# Mutations in a minibinder against an ArnR1-like protein

The target is an ArnR1-like winged helix-turn-helix domain-containing protein from Thermoproteota.

Target sequence, possibly one domain of the protein: MTRRKYRSQAGIILDILEALEREGPLPATRLMYHANLPYNRLKETLARMLEEGLVEETGEKRYAITQRGREALRVLRESRRILESLGYRL

Starting binder sequence: PSLEELERELSIIFAQFLLIAEEEEEEEEEEEAEDKENHFNQFFNRVKRLAEEFIKRNTSSSQKKAAKQLKSYLNVLLILLKIILKS

No binding measurements enter this account; all structures and outcomes are computed predictions.

Mutant 1. F14H/E26Q is expected to leave binding about as it is in the parent, meaning the best design so far, here the starting binder. F14, in the binder's first helix, rests against target V75, whereas histidine hydrogen-bonds to target S79. Loop position 26 makes no lasting contact with either side chain. The pose shifts: binder L18 moves from target A10 to S79 and I82, binder E22 reaches target Y88, and binder A15 leaves target I82 and L83. Gains and losses seem to cancel, and the parent stays.

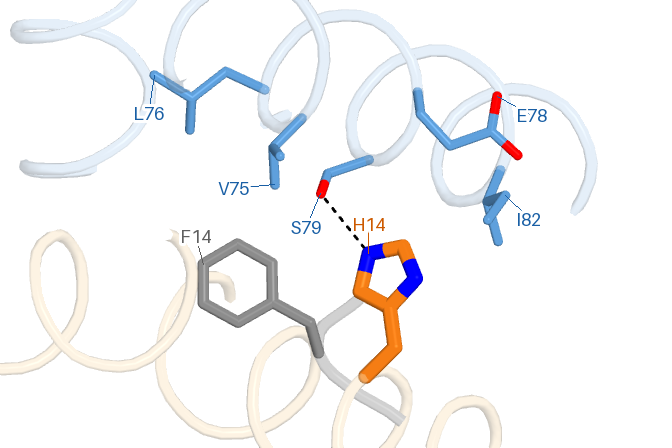
F14H near target V75, S79 and I82, with the old side chain gray, the new one orange and the target's residues blue. Only one of the repeated predictions is pictured each time, with dashes for its possible hydrogen bonds; the text follows the consensus of the predictions, so the two can differ.

Mutant 2. If the binder takes on A15H/K82R, its engagement with the target will likely be severely impaired. In the parent, A15 of helix 1 lies against target I82 and L83, and K82 of helix 3 forms a salt bridge with target E52. The mutant has no reliable placement on the target. Arginine keeps the positive charge, so crowding by histidine is a plausible cause, though the pair cannot be separated.

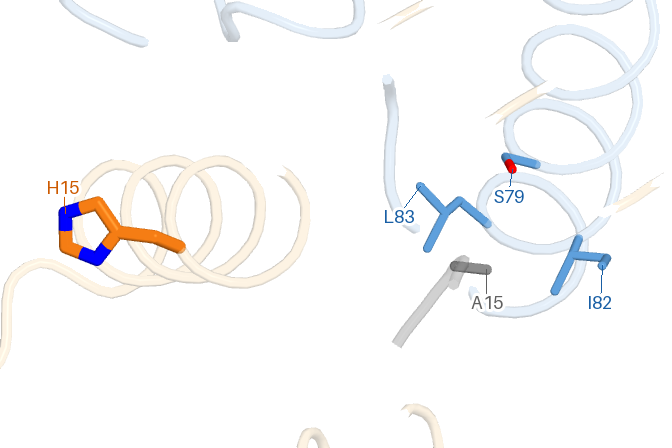
A15H laid onto the parent's pose, beside target S79, I82 and L83.

Mutant 3. I84H modifies helix 3, and the binder's predicted affinity falls sharply. The isoleucine sits against target Q9 and A10, and with histidine there, no convincing complex emerges. A flat, polar ring is probably a poor substitute for a branched hydrocarbon in this spot.

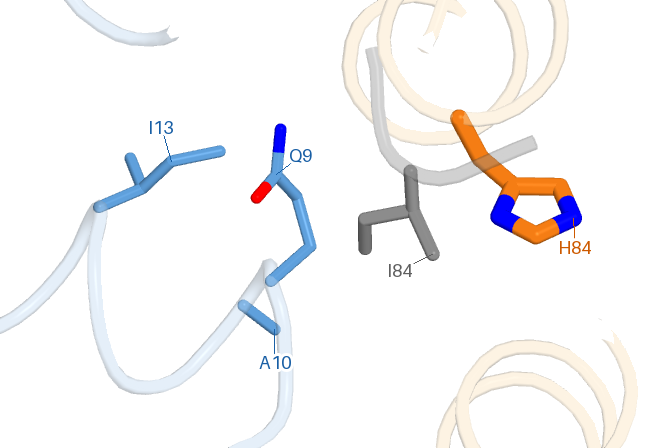
I84H with target Q9, A10 and I13.

Mutant 4. Given I12A/K82P, the model would expect greatly diminished binding. Binder I12, in helix 1, only grazes target I82, while binder K82 supplies the salt bridge to target E52. The mutant's position on the target is uncertain. Proline removes the charge and lacks the backbone NH that a helix needs, making it the likelier culprit, although I12A may contribute.

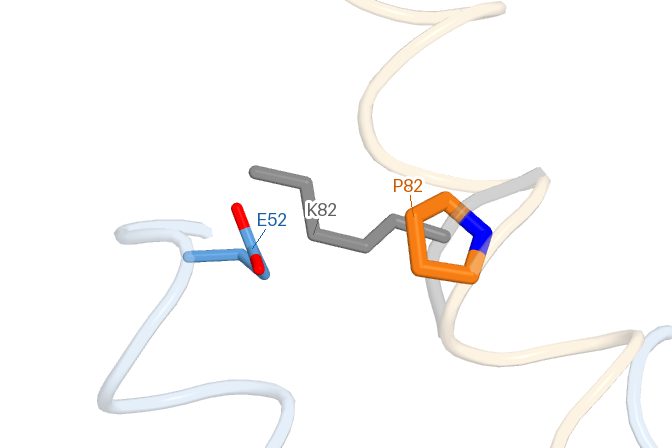
K82P beside target E52.

Mutant 5. L80K is expected to weaken binding drastically. L80, in the binder's third helix, nestles among target A72, V75 and L76, and the lysine mutant finds no dependable pose. Burying a charge among these nonpolar residues would mean stripping away its water with little in return, which probably explains the result.

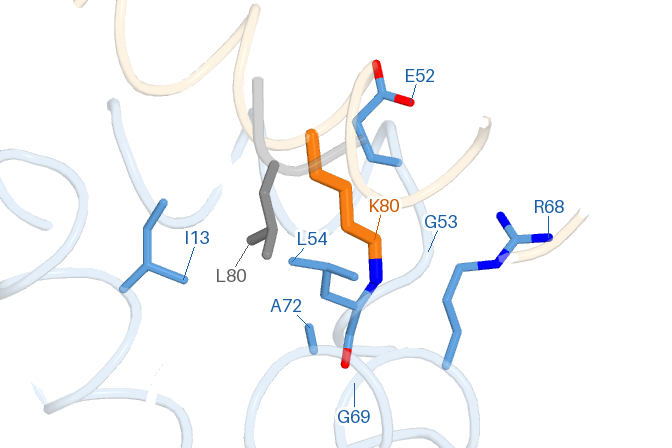
L80K laid onto the parent's pose, near target I13, L54 and A72.

Mutant 6. With F14S/L80I, engagement with the target will likely be much poorer. Serine removes the binder ring that covers target V75, and isoleucine reshapes the side chain facing target A72, V75 and L76. No trustworthy pose results. Isoleucine is as hydrophobic as leucine but branches closer to the backbone, so shape may matter at position 80; the loss of F14 could also be responsible.

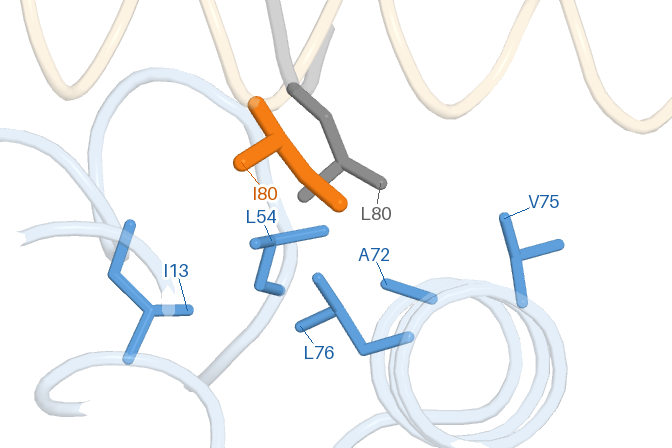
L80I among target I13, A72, V75 and L76.

Mutant 7. Y73H/L80N alters helix 3, and computed affinity drops steeply. Both original residues touch target V75, with binder L80 also reaching target A72 and L76. The mutant cannot be placed with confidence. Both replacements are smaller and more polar, so they would presumably cover this greasy surface less well.

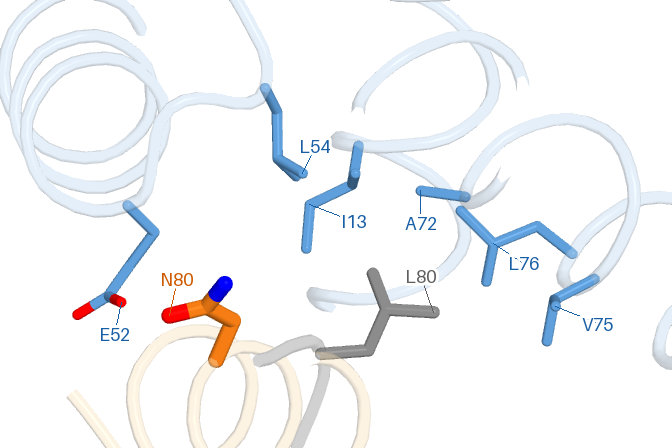
L80N laid onto the parent's pose, near target A72, V75 and L76.

Mutant 8. Given K86D/S87L, the model would expect essentially unaltered binding. Binder K86 leans on target R48 and makes a backbone hydrogen bond with it, but also brings like charges together. Aspartate replaces these contacts with a salt bridge. At the binder's tip, S87 touches target Q9, whereas leucine only brushes target R48. Even with a further salt bridge from binder E7 to target R74, there is no net gain, and the parent stays. Better charge pairing may simply offset the lost contacts.

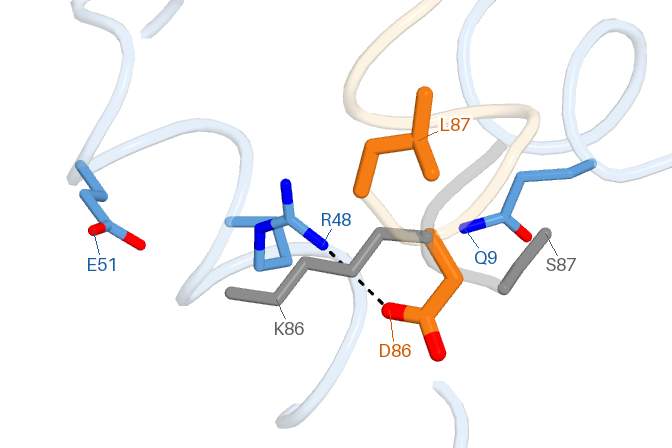
K86D/S87L with target Q9, R48 and E51.

Mutant 9. A15P/E22R is expected to weaken binding greatly. In the parent's first helix, A15 touches target I82 and L83, while E22 lies against target S8 and has a backbone hydrogen bond with target Y6. The mutant yields no credible pose. Proline could distort the helix, and arginine reverses a charge near the target's basic N-terminal stretch; either might be enough.

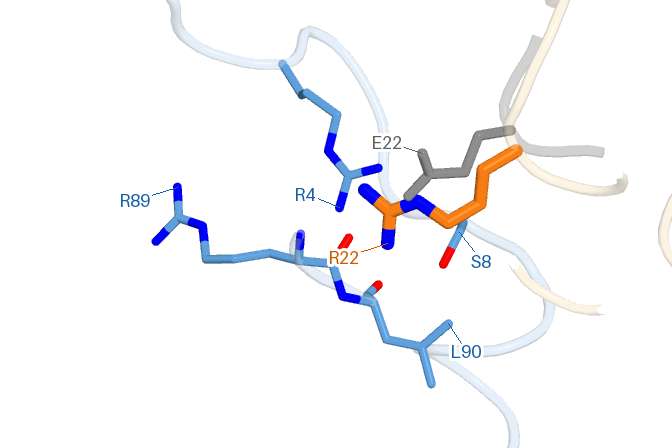
E22R laid onto the parent's pose, near target R4, S8, R89 and L90.

Mutant 10. If the binder takes on E22M, its engagement with the target will likely be enhanced. Methionine keeps the contact with target S8 and adds one with target L90. The backbone hydrogen bonds from binder 22 to target Y6 and from binder K86 to target R48 disappear. A flexible, nonpolar side chain apparently suits the neighborhood of L90 well enough to outweigh those losses. This mutant becomes the parent.

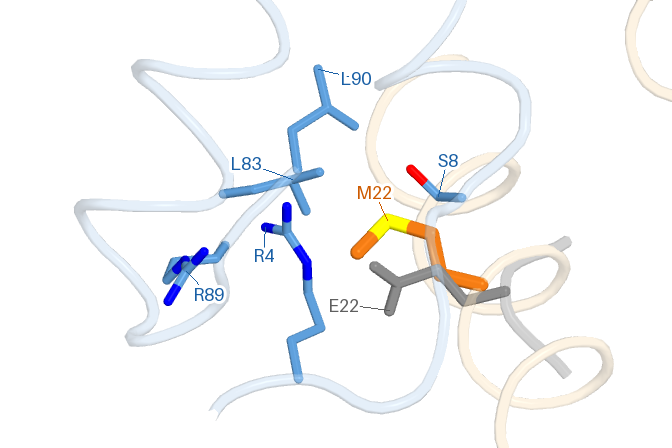
E22M with target S8, L83 and L90.

Mutant 11. Under L19F/N75M, predicted affinity falls a long way. Binder position 19, in helix 1, meets target Y88 as either leucine or phenylalanine, and position 75, in helix 3, just skims target R68 before and after. Binder E25 loses a hydrogen bond to the backbone of target Q9, but these modest changes do not explain so large a drop.

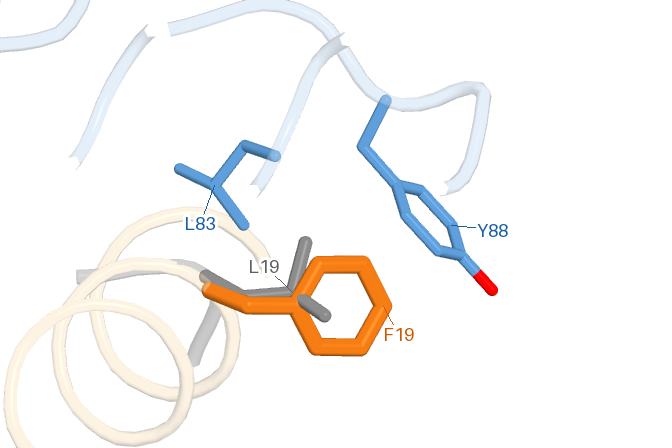
L19F beside target L83 and Y88.

Mutant 12. Given F14M, the model would expect diminished binding. Phenylalanine sits firmly on target V75, while methionine makes only glancing contact with V75 and S79. Binder L18 gains target L90 and binder E25 gains target S8, but binder I84 loses target Q9. Hydrophobicity alone seems insufficient at position 14, where methionine finds no firm hold.

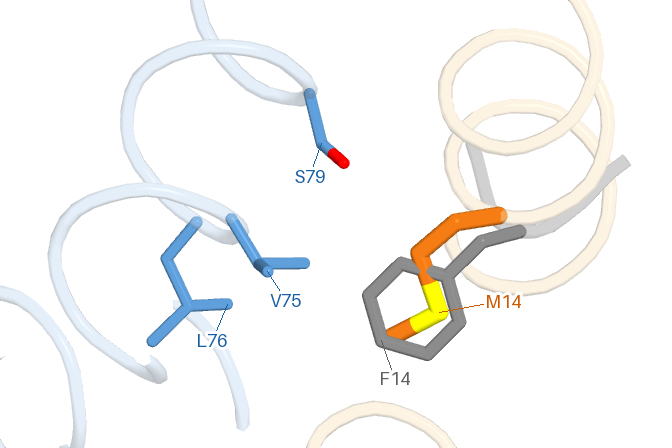
F14M near target V75, L76 and S79.

Mutant 13. V76W is expected to weaken binding severely. Binder V76, in helix 3, fits against target E71, A72 and V75, and with tryptophan the complex has no well-defined pose. The large indole ring probably lacks room between the two helices.

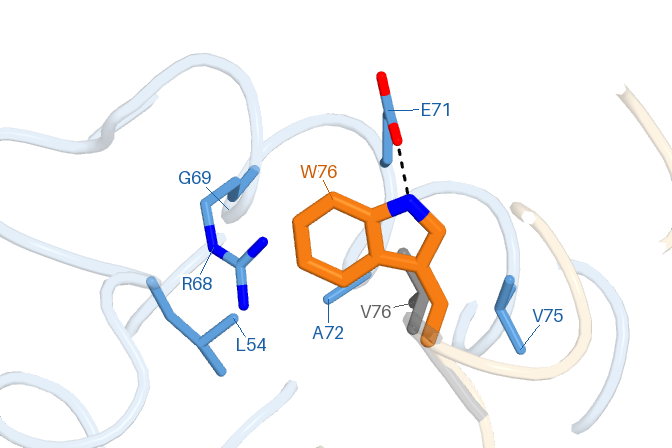
V76W with target R68, E71, A72 and V75.

Mutant 14. If the binder takes on F14H/V76A, its engagement with the target will likely be strengthened. Histidine leaves target V75 to lie against E78 and hydrogen-bond to S79, while alanine retains only target E71 from valine's contacts. Helix 1 resettles: binder L18 trades target A10 for S79 and L83, binder M22 gains target L83, and binder A15 releases target I82 and L83. F14H brought no net gain in mutant 1, so the smaller residue at 76 may help, but that comparison also differs at positions 22 and 26. Both mutations pass into the new parent.

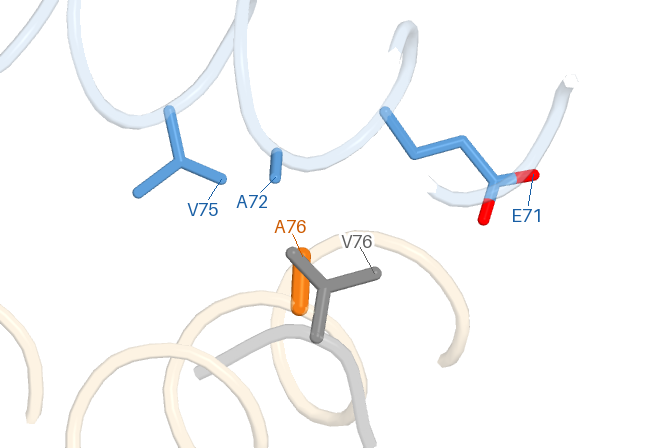
V76A beside target E71, A72 and V75.

Mutant 15. H14Y/I83M changes both contacting helices, and modelled affinity falls sharply. Tyrosine hydrogen-bonds to the side chain and backbone of target S79 and touches target I82, but gives up target E78. Methionine keeps isoleucine's contacts with target I13, R48, M49 and E52 while losing L54. Nearby, binder I84 loses target Q9 and binder K86 no longer rests on target R48. The end of helix 3 may be less well seated, though either mutation could cause that. Extra hydrogen bonding does not guarantee a better prediction.

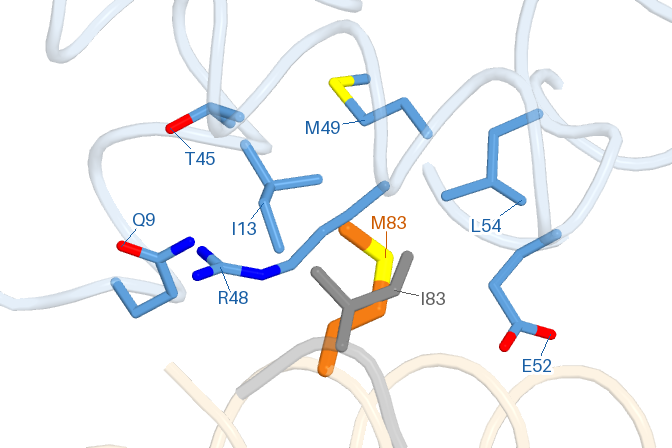
I83M among target I13, R48, M49, E52 and L54.

Mutant 16. Given E24K/L80N, the model would expect far poorer binding. In this parent, binder loop residue E24 touches target Y6, and binder L80 contacts target I13 as well as A72, V75 and L76. No reliable pose is found. The charge reversal may contribute, but the result echoes mutant 7 and fits a need for leucine in this nonpolar patch.

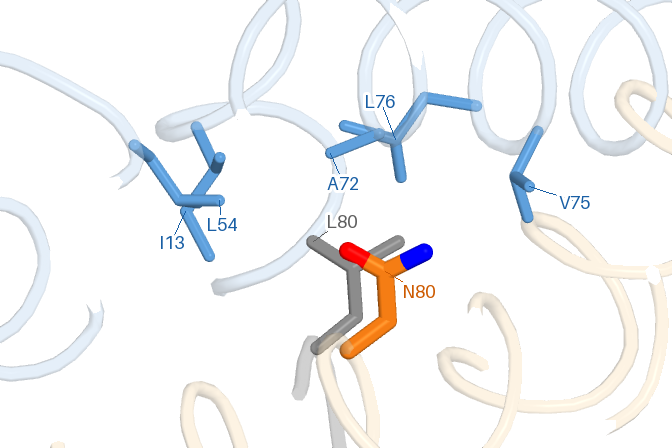
L80N laid onto the parent's pose, near target I13, A72, V75 and L76.

Mutant 17. E24F/S87E is expected to weaken binding substantially. Phenylalanine loses binder E24's contact with target Y6 and finds no stable replacement. Binder S87 now both touches and hydrogen-bonds to target Q9, whereas glutamate only grazes target R48 and E52. Both loop positions thus give up their holds near the target's N-terminus, and either loss may matter.

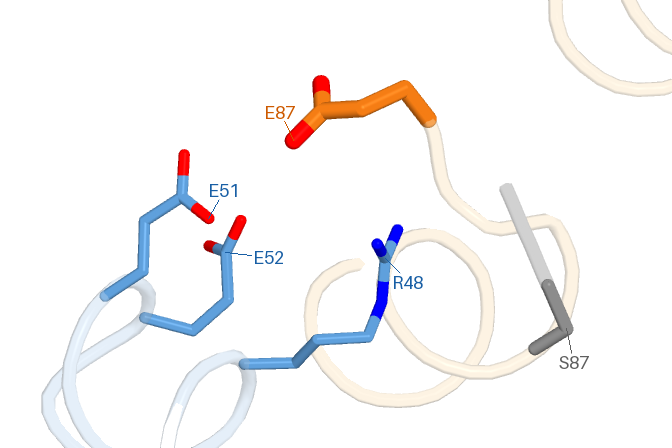
S87E near target R48, E51 and E52, with the old binder laid onto the new pose.

Mutant 18. With A76R/L80R, engagement with the target will likely be badly impaired. Binder A76 sits against target E71, and L80 occupies the hydrophobic patch one helical turn along. The mutant has no convincing pose. Although arginine could in principle pair with E71, long charged side chains here probably bring both the crowding suspected for V76W and the buried charge suspected for L80K.

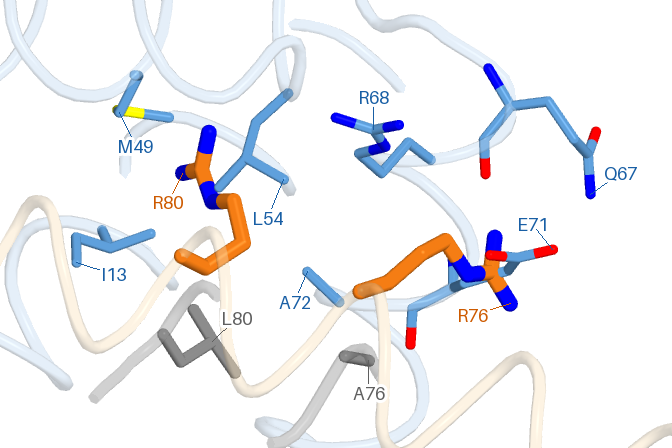
A76R/L80R laid onto the parent's pose, near target I13, L54, E71 and A72.

Mutant 19. Through E25N/L77M, the binder's predicted affinity rises. Loop position 25 has no persistent target contact before or after, and position 77, in helix 3, rests on target V75 as either leucine or methionine. The contacts do not explain the gain, and neither mutation can be credited alone. Both are kept.

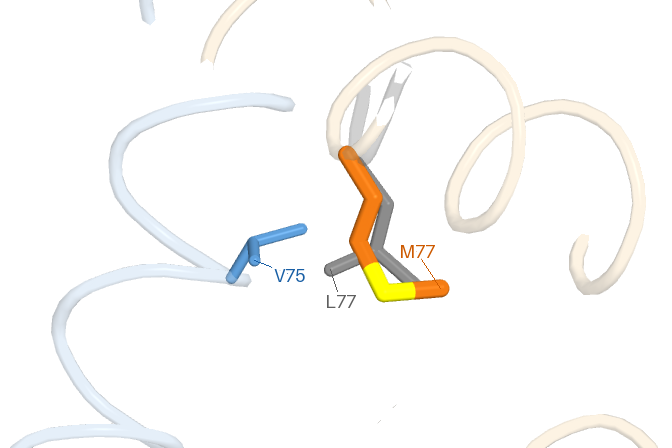
L77M beside target V75.

The best design overall is mutant 19, which carries F14H/E22M/E25N/V76A/L77M. It is predicted to bind far better than the starting binder, and its interface is modelled with confidence.

Final binder sequence: PSLEELERELSIIHAQFLLIAMEENEEEEEEEAEDKENHFNQFFNRVKRLAEEFIKRNTSSSQKKAAKQLKSYLNAMLILLKIILKS

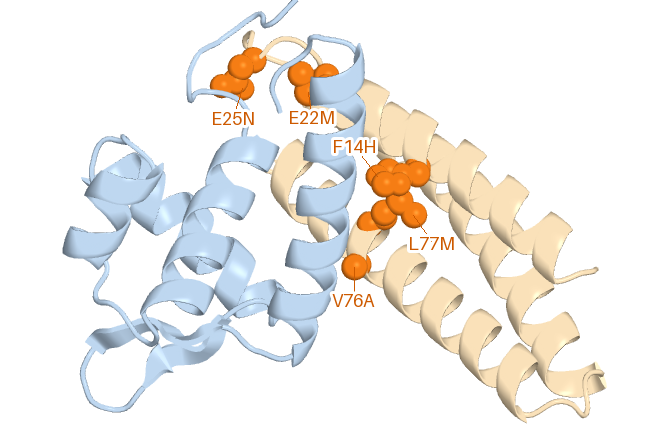
The final complex, with the target pale blue, the binder pale orange and side chains that differ from the start as orange spheres.

The predictions favor a binder whose third helix lays nonpolar side chains along the target. L80 covers target I13, A72, V75 and L76; I83 fits among target I13, R48, M49, E52 and L54; and I84 meets target Q9 and A10. Binder I79 adds contact with target E52, L54 and R68, while Y73 and M77 flank target V75. Position 76, facing target E71, appears to need a small residue such as alanine.

On helix 1, the favored arrangement has histidine at 14 hydrogen-bonding to target S79, with L18 on target S79 and L83 and methionine at 22 reaching target L83 and L90. Polar contacts line the edges: binder E24 forms a salt bridge with target R4, S72 hydrogen-bonds to target E71, K86 makes a backbone hydrogen bond with target R48, and S87 hydrogen-bonds to target Q9.

The predictions most clearly disfavor lysine at 80, histidine at 84 and tryptophan at 76, and less strongly methionine at 14, each tested alone. Paired mutations add more tentative cautions against other replacements for L80, prolines within the helices, and changes at both 24 and 87 that give up their target contacts.